Client: My target is a DUF7662 domain-containing protein from Pseudonocardiaceae, possibly just one domain of it: MAGGKYLPLTELLMAAARRGESVVRLSFAELSALVGGLPRSAYHRRTWWGNGYLVQGKSWGDAGWRVQAVDLPGESVSFTRENPRS

The starting binder is a nanobody, numbered sequentially along its chain: QVQLQESGGGLVQPGGSLRLSCAASGTGARLNAVGWYRQAPGKERELVASILSSGYTAYAESVEGRFTISRDNVKNTLYLQMNSLKPEDTAMYYCRDFERDSWGQGTQVTVSS

A model of the two together, with the target as the first chain:
């Protein structure tokens, strides 16, 4: 049962899904504050943001979202619905 | 160090409104991600609403459309406007600074006829 640190992100994304949002964009500063700190690799490695089974990837994947884009120089990330009805 | 103090709870009839406040004191540090939780007797503490420094808000399904979270960055104060209150909203309400994992002492909200 991993993901206690990232649970607030999961809950935020679940709420966004209920409101019908298709894209959520967060700054690294906002996300870091929300989850109690991002590791150095999140700021420097695109692979940290991979959509997979790592603890952070499960946090957005379990909410039905995936990382759409990450902007390392601009320190922001966008999420999109994994399986939207369209 | 950040200290959080809730206020504004009380007894209200169903359909009524309350506004909760959470004053932050201590270092004077800016609150970048903050929220409200609640805990009813015998239940787990649950996230009610959160607000990020950008103004982005998120709400639990049970309160969507009835509660509004907001903040005053000058006063370093977080608010929860609760409208159309129901008996199911009866709980101890807590504010939380997510970044520092700091909690207030709580304020009681009781919705009863």

How does it sit?

Consultant: The structures and binding outcomes here are all computed, not measured. The nanobody lies against a largely helical face. From CDR2, L52, Y56 and A58 gather around target L12, while S54, Y56, T57 and Y59 hydrogen-bond to target E30, E21, R19 and R18, respectively. Binder A33 in CDR1 and F98 in CDR3 meet target L34, and binder E99 forms a backbone hydrogen bond with the target's own A33. Framework residues L47, E61 and E64 touch target E11, R18 and R19.

Client: Binder L52 rests against target L12, E30 and L34. Is predicted binding preserved, improved or reduced by L52G?

Consultant: Greatly reduced, and the mutant has no reliable pose. Glycine removes the whole side chain, probably leaving a gap between the target's leucines. The starting design remains the current lead.

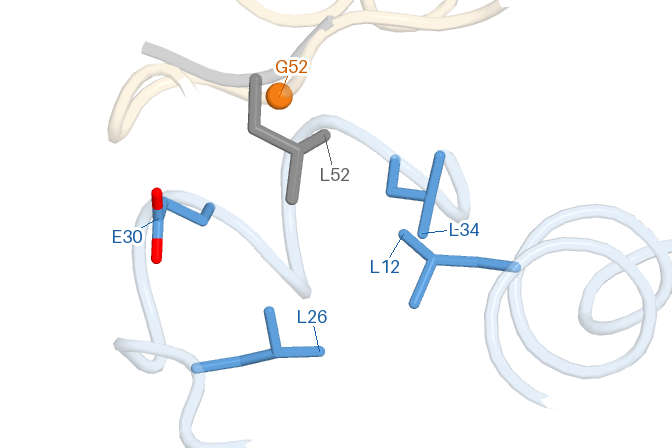
L52G laid onto the earlier pose near target L12, L26, E30 and L34, with the old side chain gray, the new residue orange and the target blue. The close-ups each come from a single predicted structure, whose polar contacts are dashed; the discussion ignores those that don't recur across predictions.

Client: Binder Y59 hydrogen-bonds to target R18 through its backbone. Does Y59L gain or lose affinity?

Consultant: It gains predicted affinity and becomes the current lead. Leucine keeps the same backbone bond, so the contacts don't explain the gain. A smaller side chain may simply fit more easily.

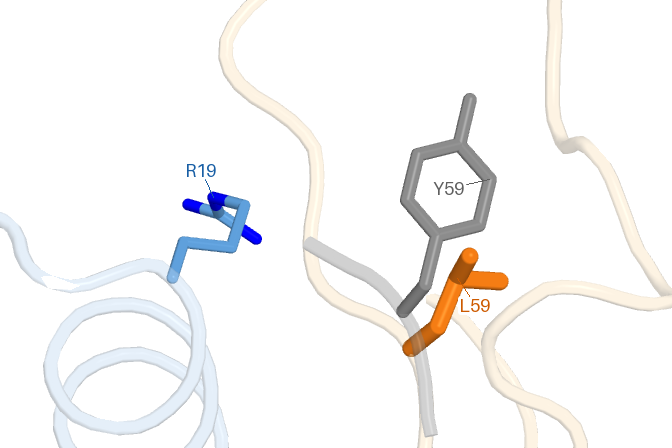
Y59L with target R19.

Client: What is the impact of L59W on that same spot, with its backbone bond to target R18?

Consultant: Modelled binding strength decreases. Tryptophan only grazes target A15 and R19, the backbone bond disappears, and binder E61 loses touch with target R18. The bulky ring probably pushes this stretch away. Leucine stays.

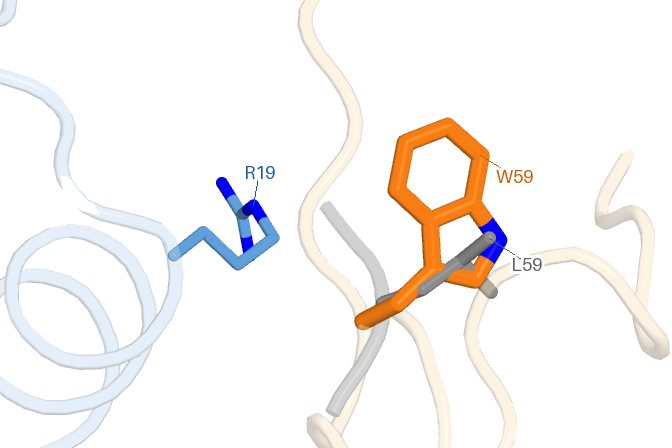
L59W with target R19, the old binder laid onto the new pose.

Client: In CDR3, F98 lies against target P8 and L34. Does binding hold up after F98I?

Consultant: Predicted binding is sharply reduced, with no dependable pose. Isoleucine is hydrophobic too, but it is shorter and branches next to the backbone, so it may be the wrong shape to span those residues.

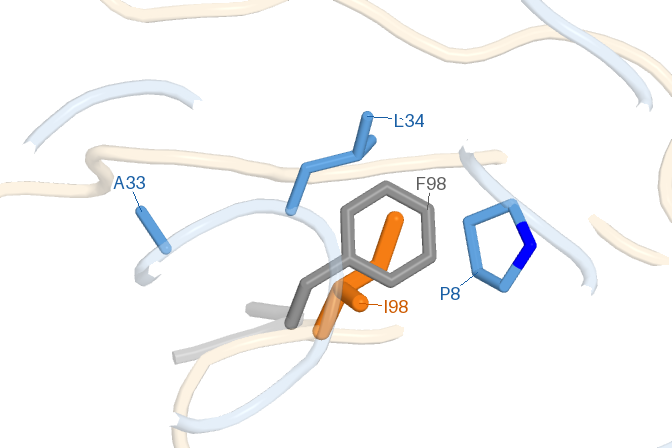
F98I with target P8, A33 and L34.

Client: L59D puts an acid where leucine's backbone bonds to target R18. Is affinity gained or lost?

Consultant: Neither; computed affinity is about the same. Aspartate keeps the backbone bond and adds a salt bridge to R18. The cost of stripping water from the charges may cancel the benefit. The current lead keeps leucine.

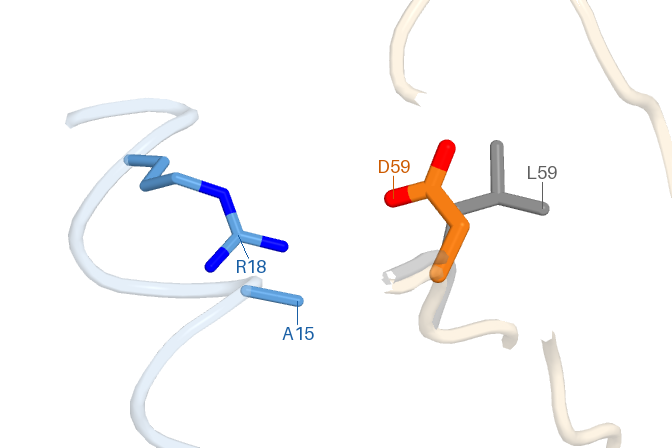
L59D with target A15 and R18.

Client: How does L52F affect binding strength, given the leucine's contacts with target L12, E30 and L34?

Consultant: Predicted strength falls steeply. The nanobody adopts a different pose, with phenylalanine against target P8, E11 and L34. The ring seems too large for the space leucine fills.

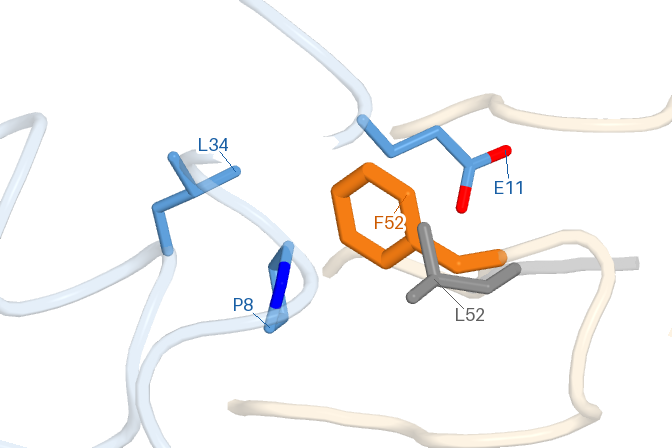
L52F with target P8, E11 and L34, the old binder laid onto the new pose.

Client: In CDR2, T57 makes a backbone hydrogen bond to target R19. Does T57S preserve, improve or reduce binding?

Consultant: It improves predicted binding, so the current lead now carries Y59L+T57S. Serine makes the same bond. Dropping the methyl group might let the loop settle more comfortably, though the contacts show no cause.

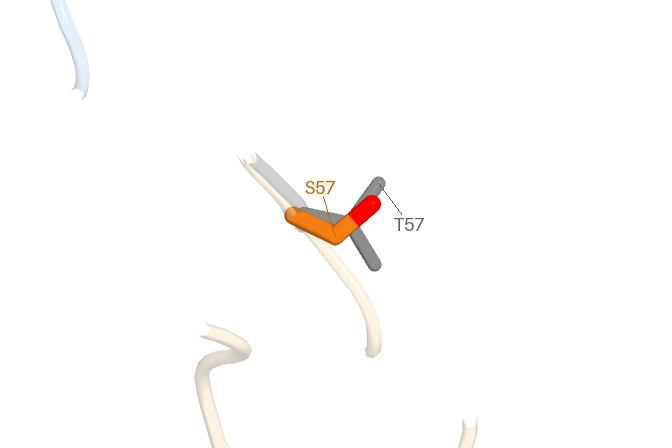
T57S, with no target residue close enough to draw.

Client: L59Y restores the original tyrosine at the backbone bond to target R18. Does that mutant gain or lose?

Consultant: It loses a great deal of predicted affinity. The bond survives and binder S54 adds a backbone bond to target E30, but binder E64 loses the contact it has with target R18 in the current lead. As with tryptophan, an aromatic ring here may unsettle the neighboring framework. Leucine is retained.

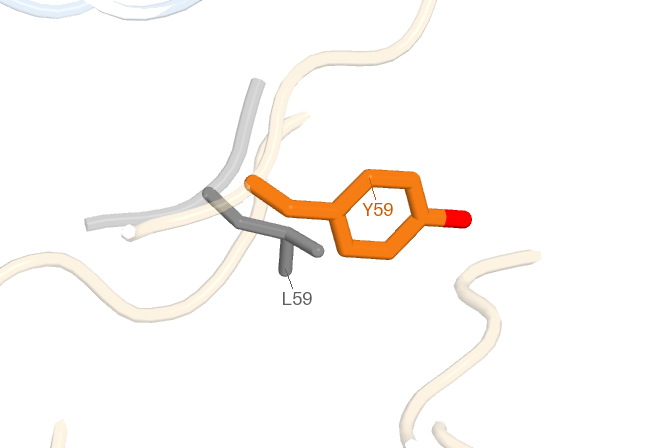
L59Y, with no target residue near enough to show.

Client: Binder S57 has the backbone bond to target R19. What is the impact of S57Q?

Consultant: Binding strength is expected to decrease. Glutamine merely brushes R19 and the bond is gone, although binder Y56 picks up target V24. With serine ahead of both threonine and glutamine, a small residue seems to suit this backbone contact.

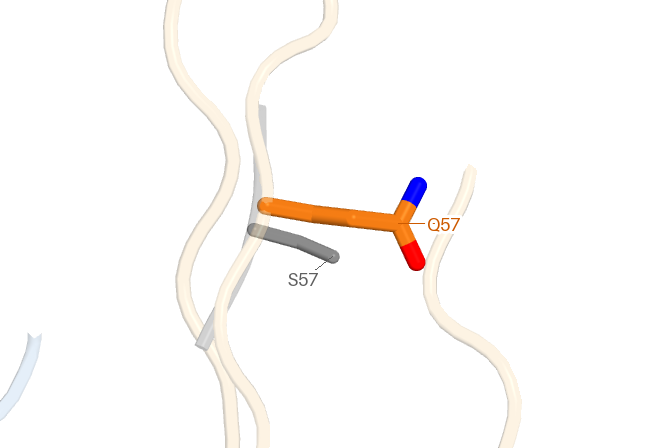
S57Q, with no target residue within drawing range.

Client: In the current lead, Y56 touches target L12 and hydrogen-bonds to target R19 and E21. What happens to binding with Y56F?

Consultant: It is reduced in the prediction. Phenylalanine lies against target L12 and V24, but without the hydroxyl the hydrogen bonds vanish. Hydrophobic contact alone apparently falls short here, so tyrosine stays.

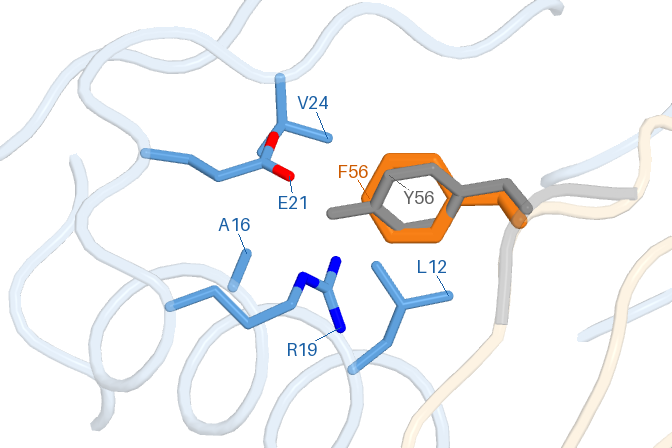
Y56F with target L12, A16, R19, E21 and V24.

Client: Binder S54, also in CDR2, hydrogen-bonds to target E30. Does S54G gain or lose affinity?

Consultant: It loses modelled affinity. Glycine bonds to E30 through its backbone, and binder Y56 gains contact with target V24, but these don't appear to replace serine's hydroxyl. Glycine may also loosen the loop.

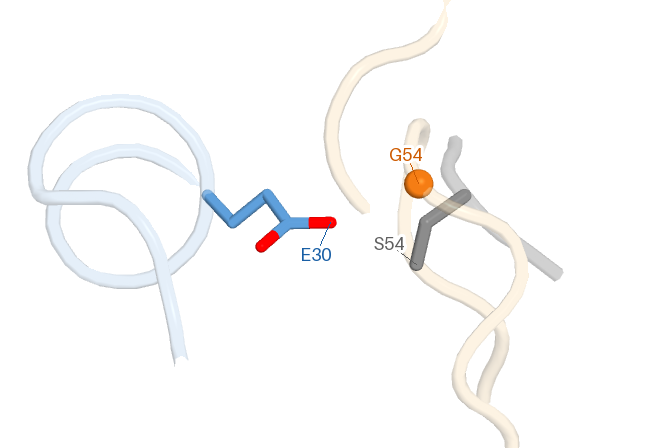
S54G with target E30.

Client: What effect does L52V have, at the position touching target L12, E30 and L34?

Consultant: Computed binding strength drops heavily. Valine still meets E30 and L34 but misses L12, and new contacts from binder S54 to target E30 and binder Y56 to target V24 don't compensate. Together with glycine and phenylalanine, this suggests a space closely matched to leucine.

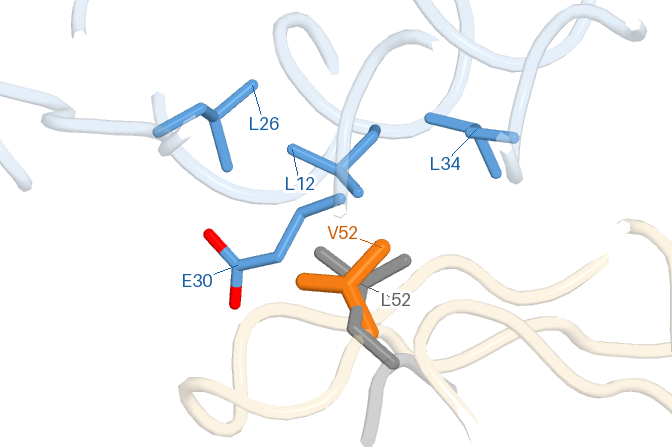
L52V with target L12, L26, E30 and L34.

Client: Binder F98 spans target P8 and L34. Is binding preserved, improved or reduced with F98P?

Consultant: Predicted binding is reduced. Proline keeps L34 but loses P8, probably for lack of reach. The contacts don't explain why it suffers less than isoleucine.

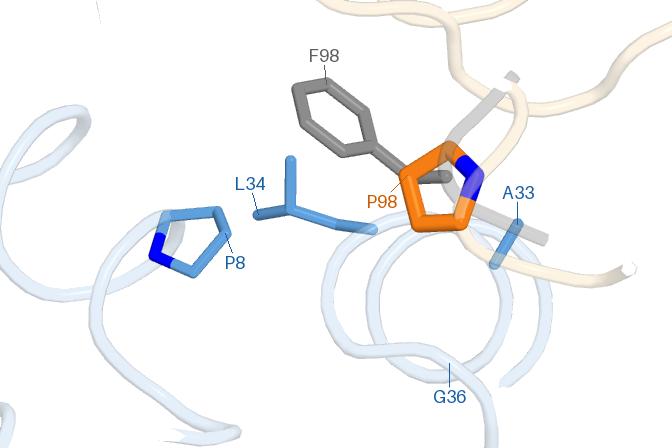
F98P with target P8, A33, L34 and G36.

Client: D101 in CDR3 has no consistent contact with the target. Does D101N gain or lose affinity?

Consultant: Neither; predicted affinity is essentially conserved. Asparagine makes no lasting contact either, so this charge probably matters little to the interface. The current lead is unchanged.

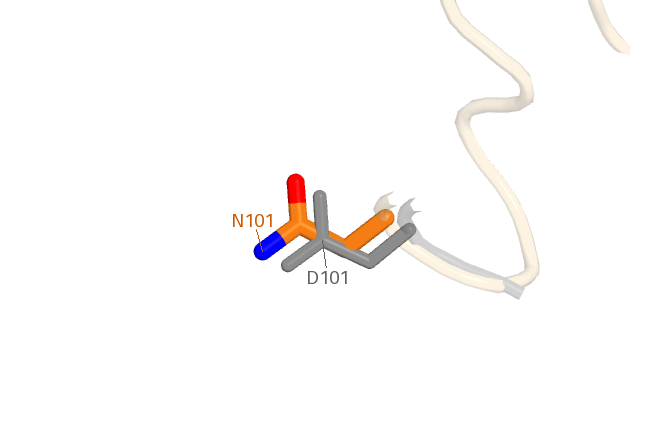
D101N, with no target residue close enough to appear.

Client: What is the impact of Y56R, replacing the tyrosine that touches target L12 and bonds to target R19 and E21?

Consultant: Predicted binding strength increases, and the substitution joins the current lead. Arginine lies along target L12 and V24 and forms a salt bridge with E21. Its long stem and charged tip seem to serve both needs, outweighing the nearby positive charge of R19.

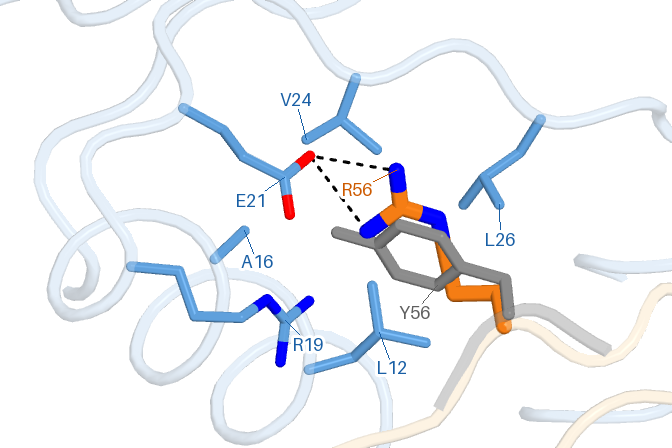
Y56R with target L12, A16, R19, E21, V24 and L26.

Client: The binder's A33 in CDR1 nestles against target A33 and L34. How does binding fare with A33Q?

Consultant: It is predicted to be much reduced. Glutamine instead bonds to the backbone of target A29 and touches target E30. Binder S53 and S54 gain bonds to E30, and binder F98 trades target P8 for target A33. Meanwhile, binder L47 loses target E11, and binder E99 loses its backbone bond to target A33. The longer side chain probably pries apart a close fit, so alanine stays.

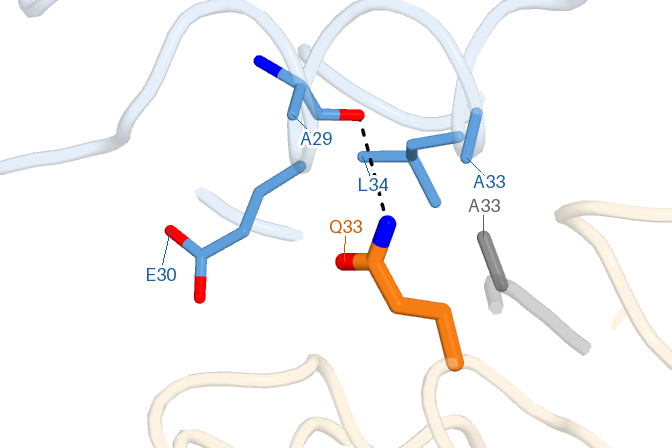
Binder A33Q with target A29, E30, A33 and L34.

Client: Binder R56 touches target L12 and V24 and pairs with target E21, close to R19. Does R56Q gain or lose affinity?

Consultant: It loses predicted affinity. Glutamine bonds to the backbone of target R25, and binder S54 adds a backbone bond to target E30, but the hydrophobic contacts and salt bridge are gone. Relieving the repulsion from R19 apparently isn't worth that price.

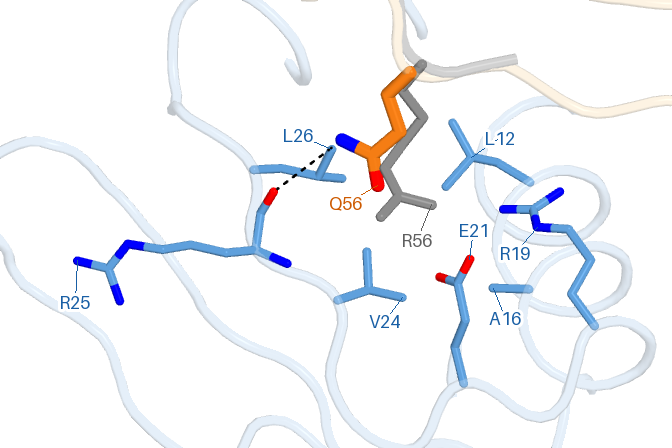
R56Q with target L12, A16, R19, E21, V24, R25 and L26.

Client: How does F98M affect binding strength, where the ring meets target P8 and L34?

Consultant: Modelled strength is practically unaffected. Methionine reaches both residues, suggesting that length and shape matter more than an aromatic ring. The current lead keeps phenylalanine.

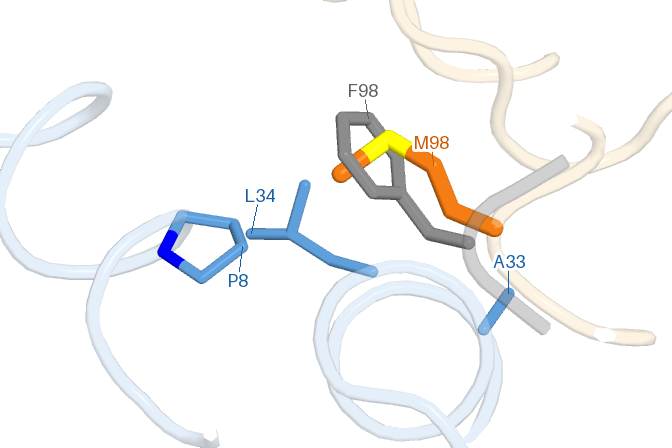
F98M with target P8, A33 and L34.

Client: Which design comes out best overall?

Consultant: The one carrying Y56R+T57S+Y59L, all in CDR2. Its predicted binding is far better than the starting design's, and the interface is modelled with confidence. Its sequence is: QVQLQESGGGLVQPGGSLRLSCAASGTGARLNAVGWYRQAPGKERELVASILSSGRSALAESVEGRFTISRDNVKNTLYLQMNSLKPEDTAMYYCRDFERDSWGQGTQVTVSS

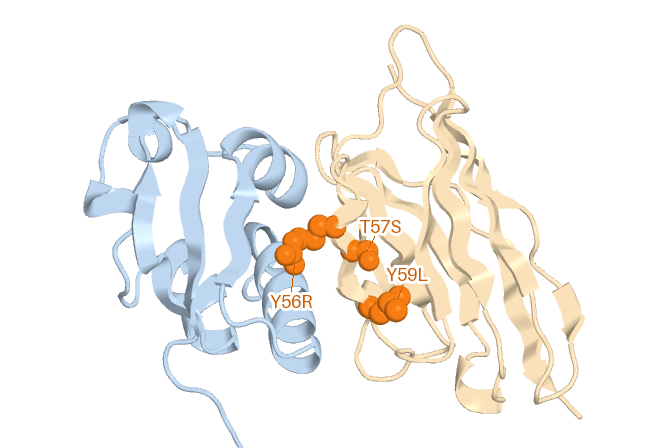
The whole final complex, with the target pale blue, the binder pale orange and the side chains that differ from the start as orange spheres.

Client: So what does this target want from a binder?

Consultant: The predictions favor a closely fitted hydrophobic center over target P8, L12 and L34. That means leucine at binder position 52, a small residue such as alanine at 33, and a hydrophobic side chain with enough reach at 98, either phenylalanine or methionine.

Around that center, they favor serine at binder 54 for target E30, and a residue at 56 that both covers target L12 and bonds to E21, with arginine ahead of tyrosine. Binder 57 and 59 hold target R19 and R18 through the backbone, and do best with serine at 57 and leucine or aspartate at 59. Binder L47, A58, E61, E64 and E99 add supporting contacts, though none is varied here.

The predictions argue against resizing 52, glutamine at 33, 56 or 57, glycine at 54, phenylalanine at 56, large aromatics at 59, and isoleucine or proline at 98. An extra hydrogen bond or salt bridge is no guarantee of better predicted binding, especially when it comes at the cost of the central fit.